# An antibody Fv against the addiction module toxin RelE

Target, RelE from Mucilaginibacter (possibly a single domain): MYRLVVLKSAAEDIKESAKWYEEQKEGLGKRFKSQVLHKLNNVQRNPLLYAVKFSEQFRFAQVDVFPFLIVFEIVGDEVRVNSVFHTSRNPSRF

Starting Fv: VH: EVQLVESGGGLVQPGGSLRLSCAASGFTISDYEIHWVRQAPGKGLEWVASIEPSSGYTSYADSVKGRFTISADTSKNTAYLQMNSLRAEDTAVYYCARAESFRRRRRDSPYADTLDYWGQGTLVTVSS VL: DIQMTQSPSSLSASVGDRVTITCRASQSIFDFLAWYQQKPGKAPKLLIYSASRLESGVPSRFSGSRSGTDFTLTISSLQPEDFATYYCQQEWDDDYTFGQGTKVEIK

Computed backbone of the complex, before any changes:
């Protein structure tokens, strides 16, 4: 099983998005973090299910319910999570 | 030579107020998070509050929400904890500590919101 | 709130012993866990961050590991300066909960 490592940039992405959702509605930030956690567990179990999408290096996993992508790479025995960001398909709506 | 020095503790009656200060040296607080952690006599550690001075984002433990306010003055490199409506259960040594922020680590380093440097604490006693 | 349950609450050990302290999270927190050491009358000191990474200046006899929601701090050969109270802290949620602490005492 790979060791999953959430890098500082991704952790900050998660914190800022969860904070914003919680400010919109009590409990929504916790629900967002729960969906991120669920997807990260799936990525950790089988990261190779997610095709390389960028620079022969980065793979993308979509967070369920929320319009966010998890960007990660496999480095040795680690899955390194680089970013969690809002999908570019809807930048003007937020 | 990272240092955090707390001050402002003392004896106060229930319902009273105190303001704690956390003076930082050897680093710039706007590059970090500042946390307050308390420890009641003979008890374990309890996280109280945090601030990210660069954004103004704050967070509080449920036990202190609405009564305590964390703030920072980046020009004085100092964080504060305003404590109002104090209760006997707020009696504790109050530590300030810093957490490494995004700006101090490479983007490819593991995230850690850990308290790498702590002050020596200031005692707050709430007693009638 | 994420609950952090530490065990044991205290233990007695001799210099040279292998000591193991566990911390269990009430939900998955991945590697968002730190270990701290506190001696009487002193501020806590960071030992382990990201569940298993040794803080600079901490002796290599300290190690941390994770299995699911169970986290372990191990001291491979206890030294006189290691008699202290140890705390885990979760860093996934912004309420940053600590475990209750484990006091390691000289036998």
């Amino acid at each position: 099983m790979y060791r999953l490592v959430v890098l500082k940039s991704a952790a900050e992405d998660i914190k800022e998005s969860a904070k914003w959702y919680e400010e919109q509605k009590e409990g929504l930030g916790k629900r967002f973090k729960s969906q991120v956690l669920h997807k990260l567990n799936n990525v950790q179990r089988n990261p190779l299910l997610y095709a390389v999408k960028f620079s022969e290096q980065f793979r993308f996993a979509q967070v369920d319910v929320f319009p966010f992508l998890i960007v990660f790479e496999i480095v040795g025995d680690e899955v390194r999570v680089n970013s969690v960001f809002h999908t570019s398909r809807n930048p003007s709506r937020f | 030579e990272v240092q955090l020095v707390e001050s402002g503790g003392g004896l106060v009656q229930p319902g009273g107020s105190l303001r704690l200060s956390c003076a930082a040296s050897g680093f710039t607080i706007s590059d970090y998070e500042i946390h307050w952690v308390r420890q009641a006599p003979g008890k374990g550690l309890e996280w109280v509050a945090s601030i990210e001075p660069s954004s103004g984002y704050t967070s509080y433990a449920d036990s202190v929400k609405g009564r305590f306010t964390i703030s920072a003055d980046t020009s004085k490199n100092t964080a504060y904890l305003q404590m109002n409506s104090l209760r006997a259960e707020d009696t504790a040594v109050y530590y300030c500590a810093r957490a490494e922020s995004f700006r101090r680590r490479r983007r490819d380093s593991p995230y850690a919101d850990t308290l790498d440097y702590w002050g020596q604490g200031t005692l707050v006693t709430v007693s009638s | 709130d994420i609950q952090m349950t530490q065990s044991p609450s205290s233990l007695s050990a001799s210099v040279g012993d292998r000591v193991t302290i566990t911390c269990r999270a009430s939900q998955s927190i991945f590697d968002f866990l730190a270990w701290y050491q506190q001696k009487p009358g002193k501020a806590p000191k960071l030992l382990i961050y990201s569940a298993s990474r040794l803080e600079s200046g901490v002796p290599s006899r300290f190690s941390g590991s994770r299995s699911g929601t169970d986290f372990t701090l191990t001291i491979s050969s206890l030294q006189p300066e290691d008699f202290a109270t140890y705390y885990c802290q979760q860093e996934w949620d912004d309420d940053y909960t600590f475990g209750q602490g484990t006091k390691v005492e000289i036998k």

The site spans strand residues R3 to V6 and R80, loop residue L7, and helical surfaces from K8 to E23 and K30 to N41. It mixes many lysines with hydrophobic side chains. Binder residues carry H: (heavy chain) or L: (light chain), and target residues have no prefix. Numbering is sequential along each chain and follows no antibody scheme.

All structures and binding outcomes here come from computed models of the complex, not from measurement. Each candidate is built on, and compared with, the best design so far, called the incumbent.

## The CDR3 loops and the lysine-rich helices

Candidate 1 changes Y to K at position H:111 and D to M at position H:113. The tyrosine touches A11 and hydrogen-bonds to K15 and the V6 backbone, while the aspartate forms a salt bridge with K15. Predicted affinity falls, and the starting design stays. The model cannot place this candidate reliably, so its contacts are unknown. Removing an acid and adding a base near K15 is plausibly unfavorable.

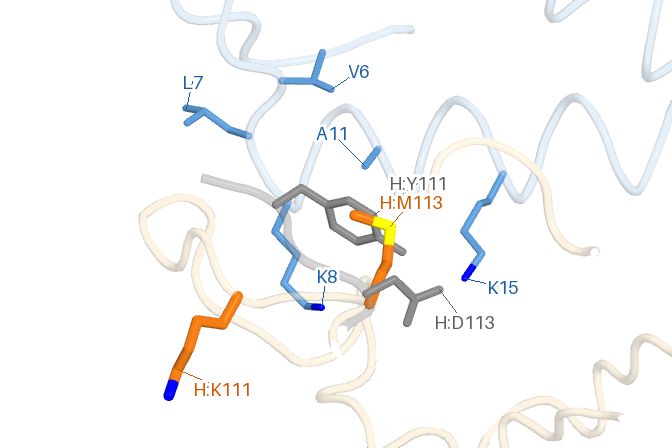
Y to K at H:111 and D to M at H:113, overlaid on the earlier pose near V6, A11 and K15, with old side chains gray, new ones orange and target residues blue. The close-ups each come from a single predicted structure, whose polar contacts are dashed; the text goes by what most predictions agree on, which may be fewer bonds.

Candidate 2 changes D to P at position L:95, where the aspartate has no stable contact with the target. It is a better predicted binder and becomes the incumbent. The proline only grazes K30, but neighboring L:D94 gains a salt bridge and a backbone hydrogen bond to that lysine. Proline restricts the backbone and may hold the loop in a shape that presents L:D94, outweighing contacts lost at V6, L37 and N41.

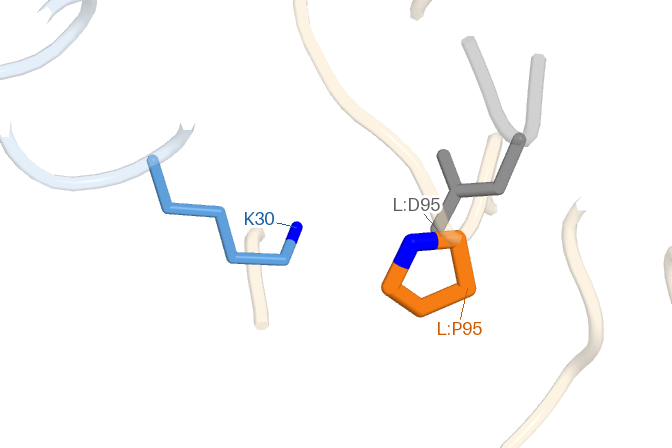
D to P at L:95, shown with K30.

Candidate 3 changes E to D at position H:33, which brushes K19, and F to S at position H:102, which lies against A11, E12 and K15. Predicted binding is stronger, and both replacements are kept. H:D33 makes no lasting contact and H:S102 just reaches E12. Elsewhere, L:F32 meets K15 and H:S109 gains a backbone hydrogen bond to K8, while H:Y111 loses its bond to K15. The benefit may be indirect and cannot be assigned to either replacement.

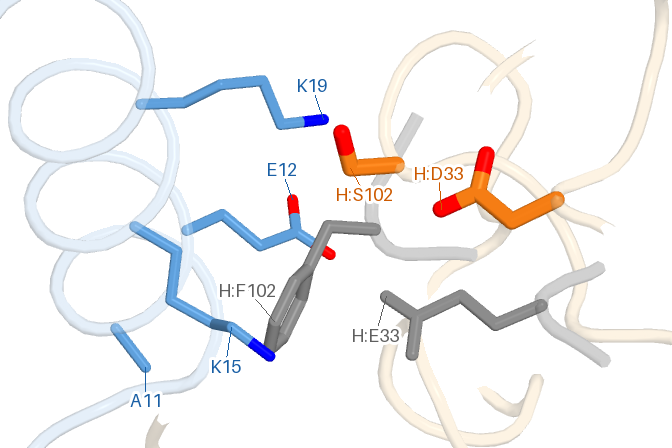
F to S at H:102 and E to D at H:33, with A11, E12, K15 and K19.

Candidate 4 changes A to S at position H:112, where the alanine lightly touches K15. This is predicted to diminish binding, so the alanine stays. The serine finds no partner and the binder shifts, gaining a bridge from H:D33 to K15 but losing the contacts of H:Y57 with E23 and H:Y111 with K8. An unsatisfied hydroxyl may disturb the loop, though the contacts give no clear cause.

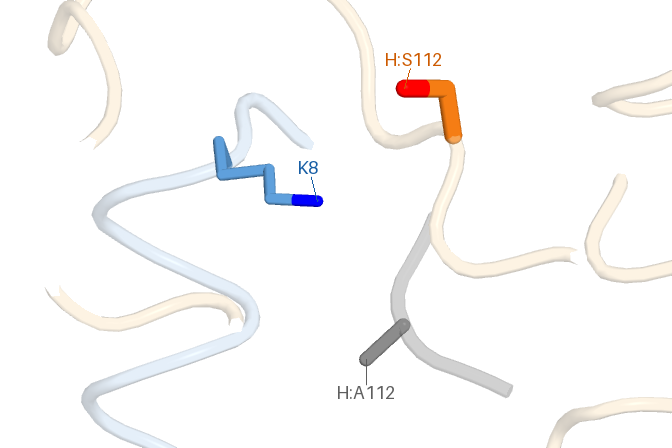
A to S at H:112 near K8, with the old binder overlaid on the new pose.

Candidate 5 changes E to D at position H:52, A to E at position H:99 and S to E at position H:109. Beforehand, H:E52 pairs with K19, H:A99 has no steady partner, and H:S109 hydrogen-bonds to K8. Predicted affinity rises, and all three carry forward.

In a shifted pose, H:E99 and H:D33 both form salt bridges with K15, and H:E109 bonds to K8 backbone to backbone. H:D52 retains K19, although it sits near the like-charged E16. H:P110 gains contact with V5, and L:D31 pairs with R3. Surrounding K15 with acids is a likely benefit, but the replacements are not tested separately.

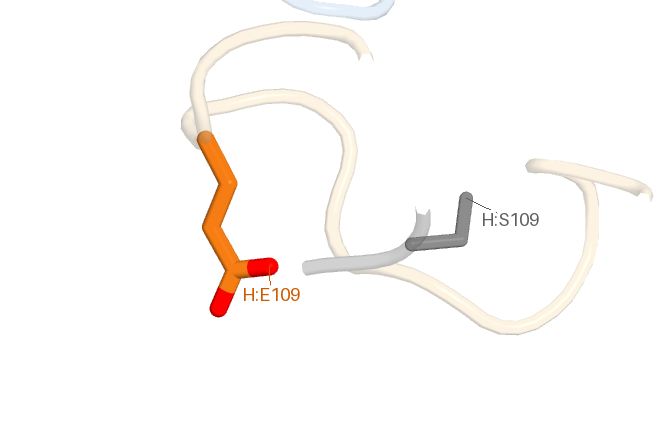
S to E at H:109, with the old binder overlaid on the new pose and no target residue near enough to draw.

## The strand and the K8 region

Candidate 6 changes R to Y at position H:107, D to S at position H:113 and F to M at position L:32. The arginine rests against S9 and bonds to its backbone, the aspartate pairs with K15, and the phenylalanine covers V6 and A11. Predicted binding is much weaker, and the incumbent stands. H:Y107 only skims L7, K8 and S9, the other two positions disengage, and L:F30 leaves V6. Polar and hydrophobic contacts disappear together, and any of these losses could matter.

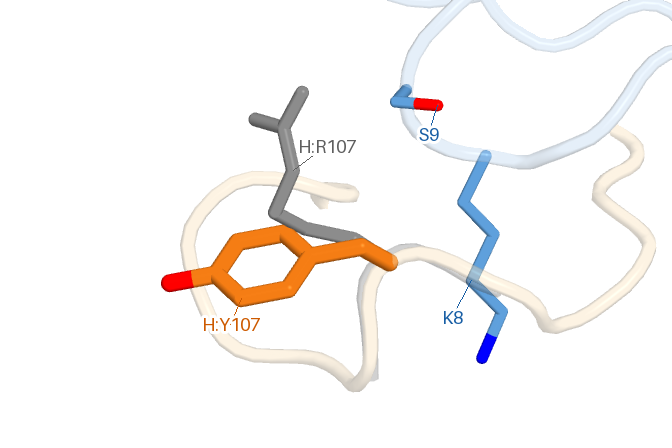
R to Y at H:107, beside K8 and S9.

Candidate 7 changes D to N at position H:108, which has a backbone hydrogen bond to R80, and F to N at position L:32, the ring against V6 and A11. Predicted affinity falls sharply, and neither is kept. No dependable pose emerges. A small polar amide is probably a poor match for the nonpolar V6 and A11, although removing a negative charge near R80 may also contribute.

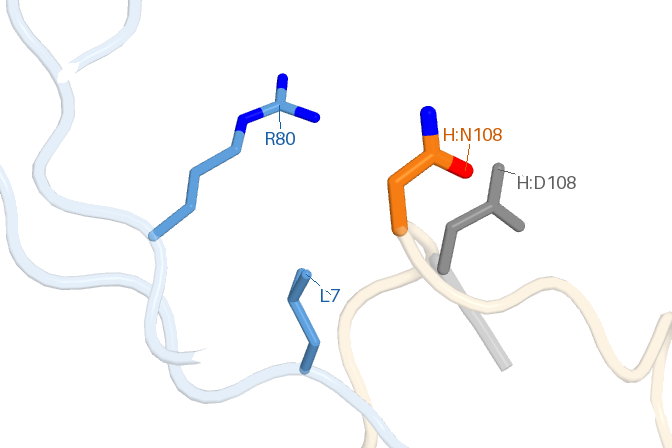
D to N at H:108, with L7 and R80.

Candidate 8 changes D to H at position H:108, Y to S at position H:111 and F to P at position L:32. The original residues engage R80, the K8 and A11 surface, and the V6 and A11 surface, respectively. It is a far poorer predicted binder and is dropped. H:H108 preserves the R80 bond and H:S111 bonds to the V6 backbone, but L:P32 is out of contact. The salt bridges from H:D113 to K15 and L:D31 to R3 also vanish. Backbone bonds apparently do not compensate for the missing rings and charge pairs.

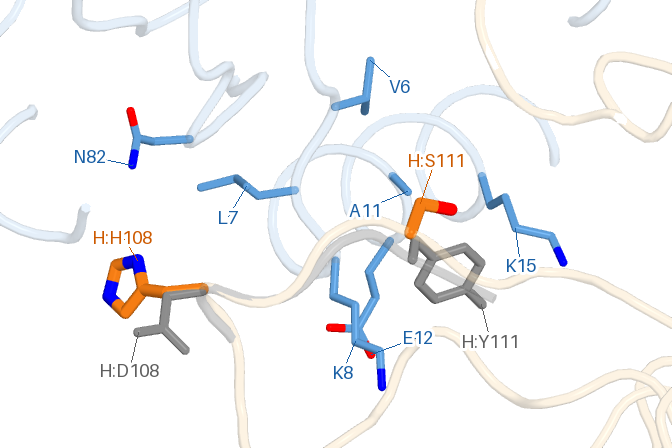
Y to S at H:111 and D to H at H:108, among V6, L7, K8, A11, K15 and N82.

Candidate 9 changes P to G at position H:110, where the proline ring sits against V5. Predicted binding weakens, so proline remains. The glycine loses V5 and makes only a marginal contact with K8. The likely cost is a lost hydrophobic contact together with a more flexible loop.

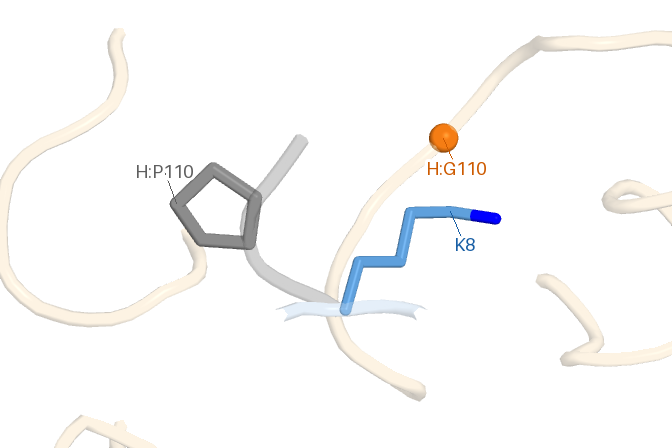
P to G at H:110 near K8, with the old binder overlaid on the new pose.

## The helical faces from K8 to L37

Candidate 10 changes Y to N at position H:57, E to R at position H:99 and R to Y at position H:103. The tyrosine lies along K19 and E22, the glutamate pairs with K15, and the arginine grazes K8 and E12. The combination is predicted to diminish binding greatly and is set aside. H:R99 now puts a positive charge beside K15, H:N57 only brushes K19 and E23, and H:Y103 hardly reaches K8. H:D33 also loses its bridge to K19. Repulsion and reduced packing are both plausible causes.

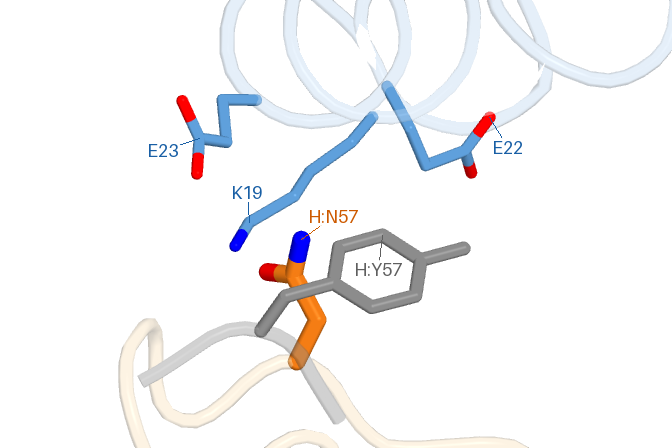
Y to N at H:57, facing K19, E22 and E23.

Candidate 11 changes D to E at position H:33, S to F at position H:102 and R to K at position H:106. In the incumbent, H:D33 bridges K15 and K19, H:S102 contacts K8 and hydrogen-bonds to E12, and H:R106 skims K8. Predicted affinity is essentially unchanged, and the incumbent stays. H:E33 keeps both salt bridges, H:F102 keeps the K8 contacts but not the E12 bond, and H:K106 remains peripheral. Since this reverses candidate 3 with no evident cost, that earlier gain may depend on the surrounding sequence and pose.

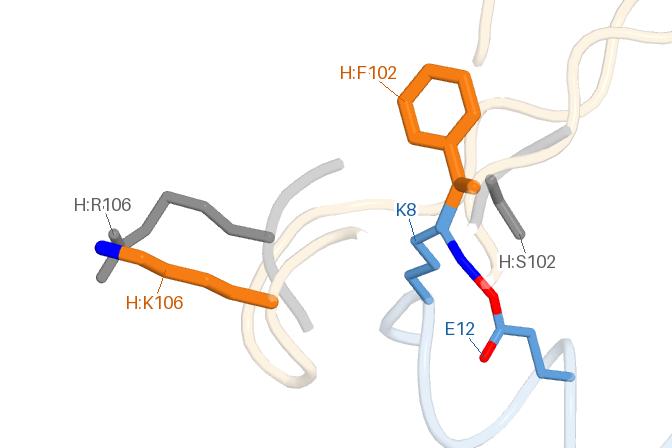
S to F at H:102 and R to K at H:106, with K8 and E12.

Candidate 12 changes D to E at position H:113, a partner of K15, and W to Q at position L:92, which touches L37 and has a backbone hydrogen bond to K33. Predicted binding is far weaker, and both are discarded. L:Q92 keeps those contacts, but H:E113 no longer bridges K15. Contacts from H:D33 to K19, L:F30 to V6 and L:D31 to R3 are lost as well. The longer acid may fit poorly despite its charge, or the bulk of tryptophan may help seat the light chain.

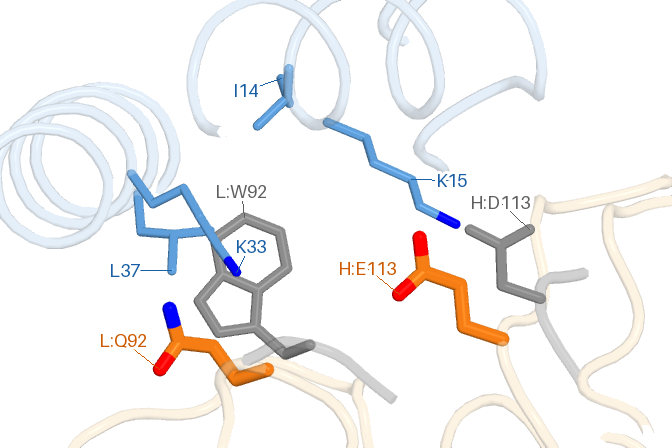
W to Q at L:92 and D to E at H:113, with I14, K15, K33 and L37.

## Heavy-chain CDR2 and nearby loops

Candidate 13 changes G to S at position H:56, which has no persistent contact, and R to I at position H:105, which leans on K8 and bonds to it through the backbone. The pair is predicted to boost binding and enters the incumbent. H:S56 lightly touches E23, and H:I105 keeps the backbone bond. H:R103 and H:R107 gain backbone bonds to K8, while H:D52 settles against K19 and away from E16. Less positive charge near K8 may help, as may a better-placed CDR2.

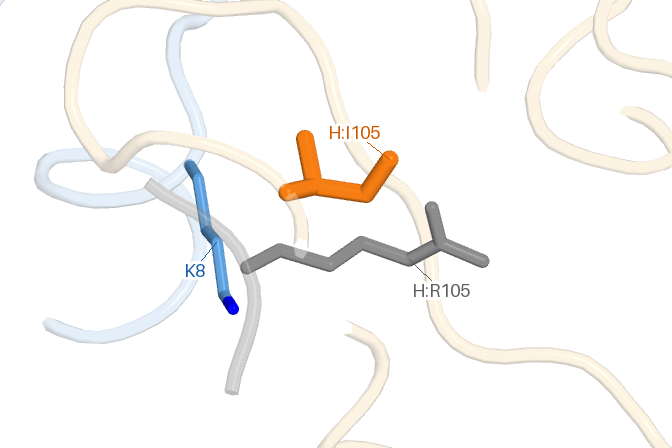
R to I at H:105, next to K8.

Candidate 14 changes S to A at position H:56, where the serine just reaches E23. Predicted affinity falls, and the serine stays. The alanine has no stable contact, H:S55 loses its hydrogen bond to E23, and H:D52 no longer rests against K19. Because only a hydroxyl is removed, the serine appears to help position its neighbors.

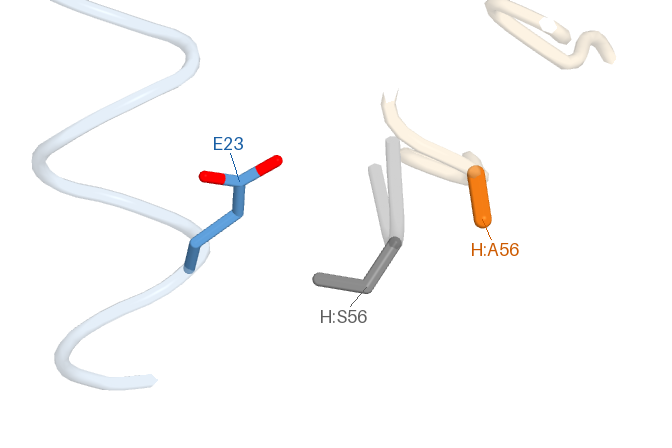
S to A at H:56, shown with E23.

Candidate 15 changes S to R at position H:55, T to A at position H:114 and E to Q at position L:55. Only the serine has a steady contact, its hydrogen bond to E23. Predicted binding is about the same, so the incumbent is retained. H:R55 forms salt bridges with E16 and E23 and lies against K19, while the other positions remain unengaged. The new bridges may be offset by the cost of desolvating and ordering an arginine beside K19.

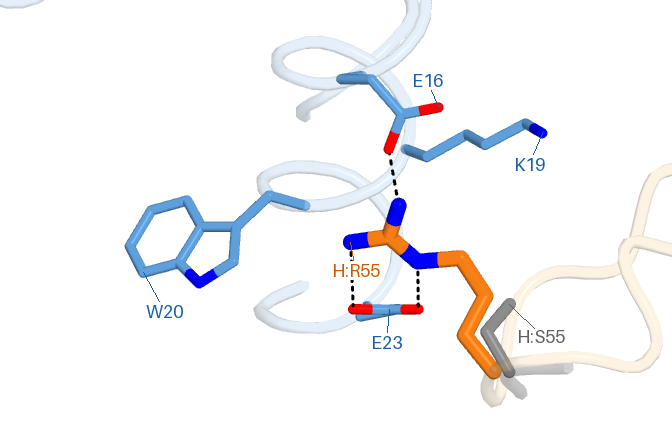
S to R at H:55, with E16, K19, W20 and E23.

Candidate 16 changes S to P at position H:55, the partner of E23, and E to Y at position H:109, which bonds to the K8 backbone. It is a much poorer predicted binder and goes no further. Proline cannot donate a hydrogen bond and merely grazes E23. H:Y109 keeps its backbone bond, but H:R103 loses its bond to K8, H:D108 its bond to R80, and L:F30 its contact with V6. Either replacement could be distorting its loop.

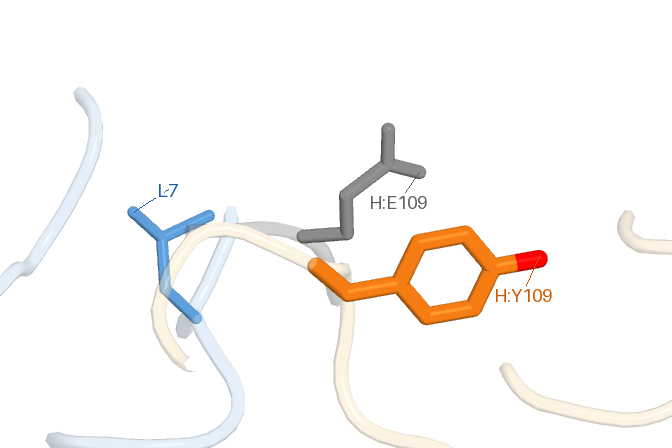
E to Y at H:109, near L7.

Candidate 17 changes Y to D at position H:57, where the ring lies along K19 and E22. Predicted affinity drops steeply, and the tyrosine is kept. The aspartate forms a salt bridge with K19 but approaches the like-charged E23. Meanwhile, H:D33 loses its bridge to K19, H:D52 its packing there, and H:S55 its bond to E23. A broad, neutral ring seems to suit this mixed-charge surface better than another acid.

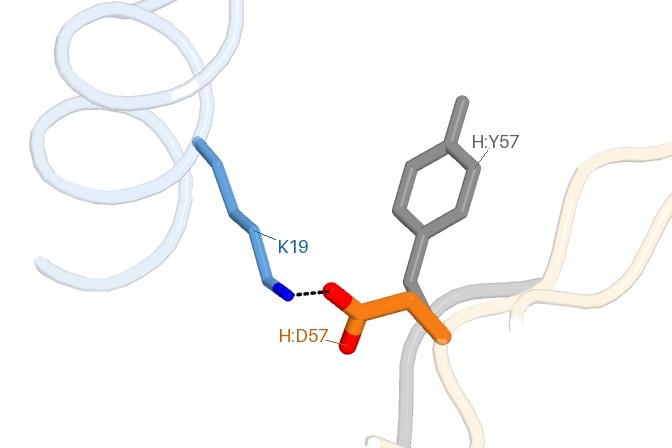
Y to D at H:57 beside K19, with the old binder overlaid on the new pose.

## The interface as a whole

The best design is candidate 13, which has a confidently modeled interface and much stronger predicted binding than the starting Fv. It carries the replacements from candidates 2, 3, 5 and 13.

Its sequence: VH: EVQLVESGGGLVQPGGSLRLSCAASGFTISDYDIHWVRQAPGKGLEWVASIDPSSSYTSYADSVKGRFTISADTSKNTAYLQMNSLRAEDTAVYYCAREESSRRIRRDEPYADTLDYWGQGTLVTVSS VL: DIQMTQSPSSLSASVGDRVTITCRASQSIFDFLAWYQQKPGKAPKLLIYSASRLESGVPSRFSGSRSGTDFTLTISSLQPEDFATYYCQQEWDDPYTFGQGTKVEIK

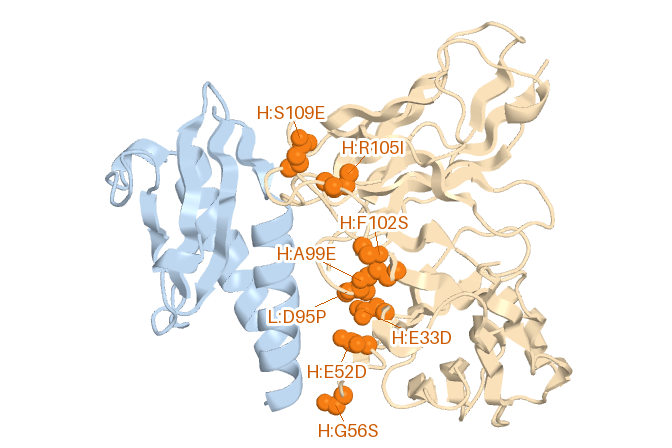
The final complex, with the target pale blue, the binder pale orange and side chains that differ from the start as orange spheres.

The predictions favor acids facing the target's lysines. H:D33, H:E99 and H:D113 surround K15, H:D33 and H:D52 meet K19, and L:D93 and L:D94 serve K30 and K33, apparently helped by proline at L:95. Either acid seems acceptable at H:33, whereas every candidate replacing H:D113 is a poorer predicted binder, though always with other replacements present.

They also favor rings against exposed hydrocarbon: L:F30 on L4, V6, L37 and L40, L:F32 on V6 and A11, H:P110 on V5 and L7, H:Y111 along K8, and H:Y57 along K19 and E22. Single replacements support H:P110 and H:Y57 directly, while the case for L:F32 and H:Y111 rests on combinations. Heavy-chain CDR3 holds K8 and S9 largely through backbone hydrogen bonds, so its shape probably matters as much as its side chains. Serine is preferred to alanine at H:56, and alanine to serine at H:112.

The models argue against positive charge beside K15, an acid at H:57, glycine at H:110 and loss of the aromatic cover over V6 and A11. An added salt bridge does not by itself ensure stronger predicted binding, particularly when it displaces neighboring contacts.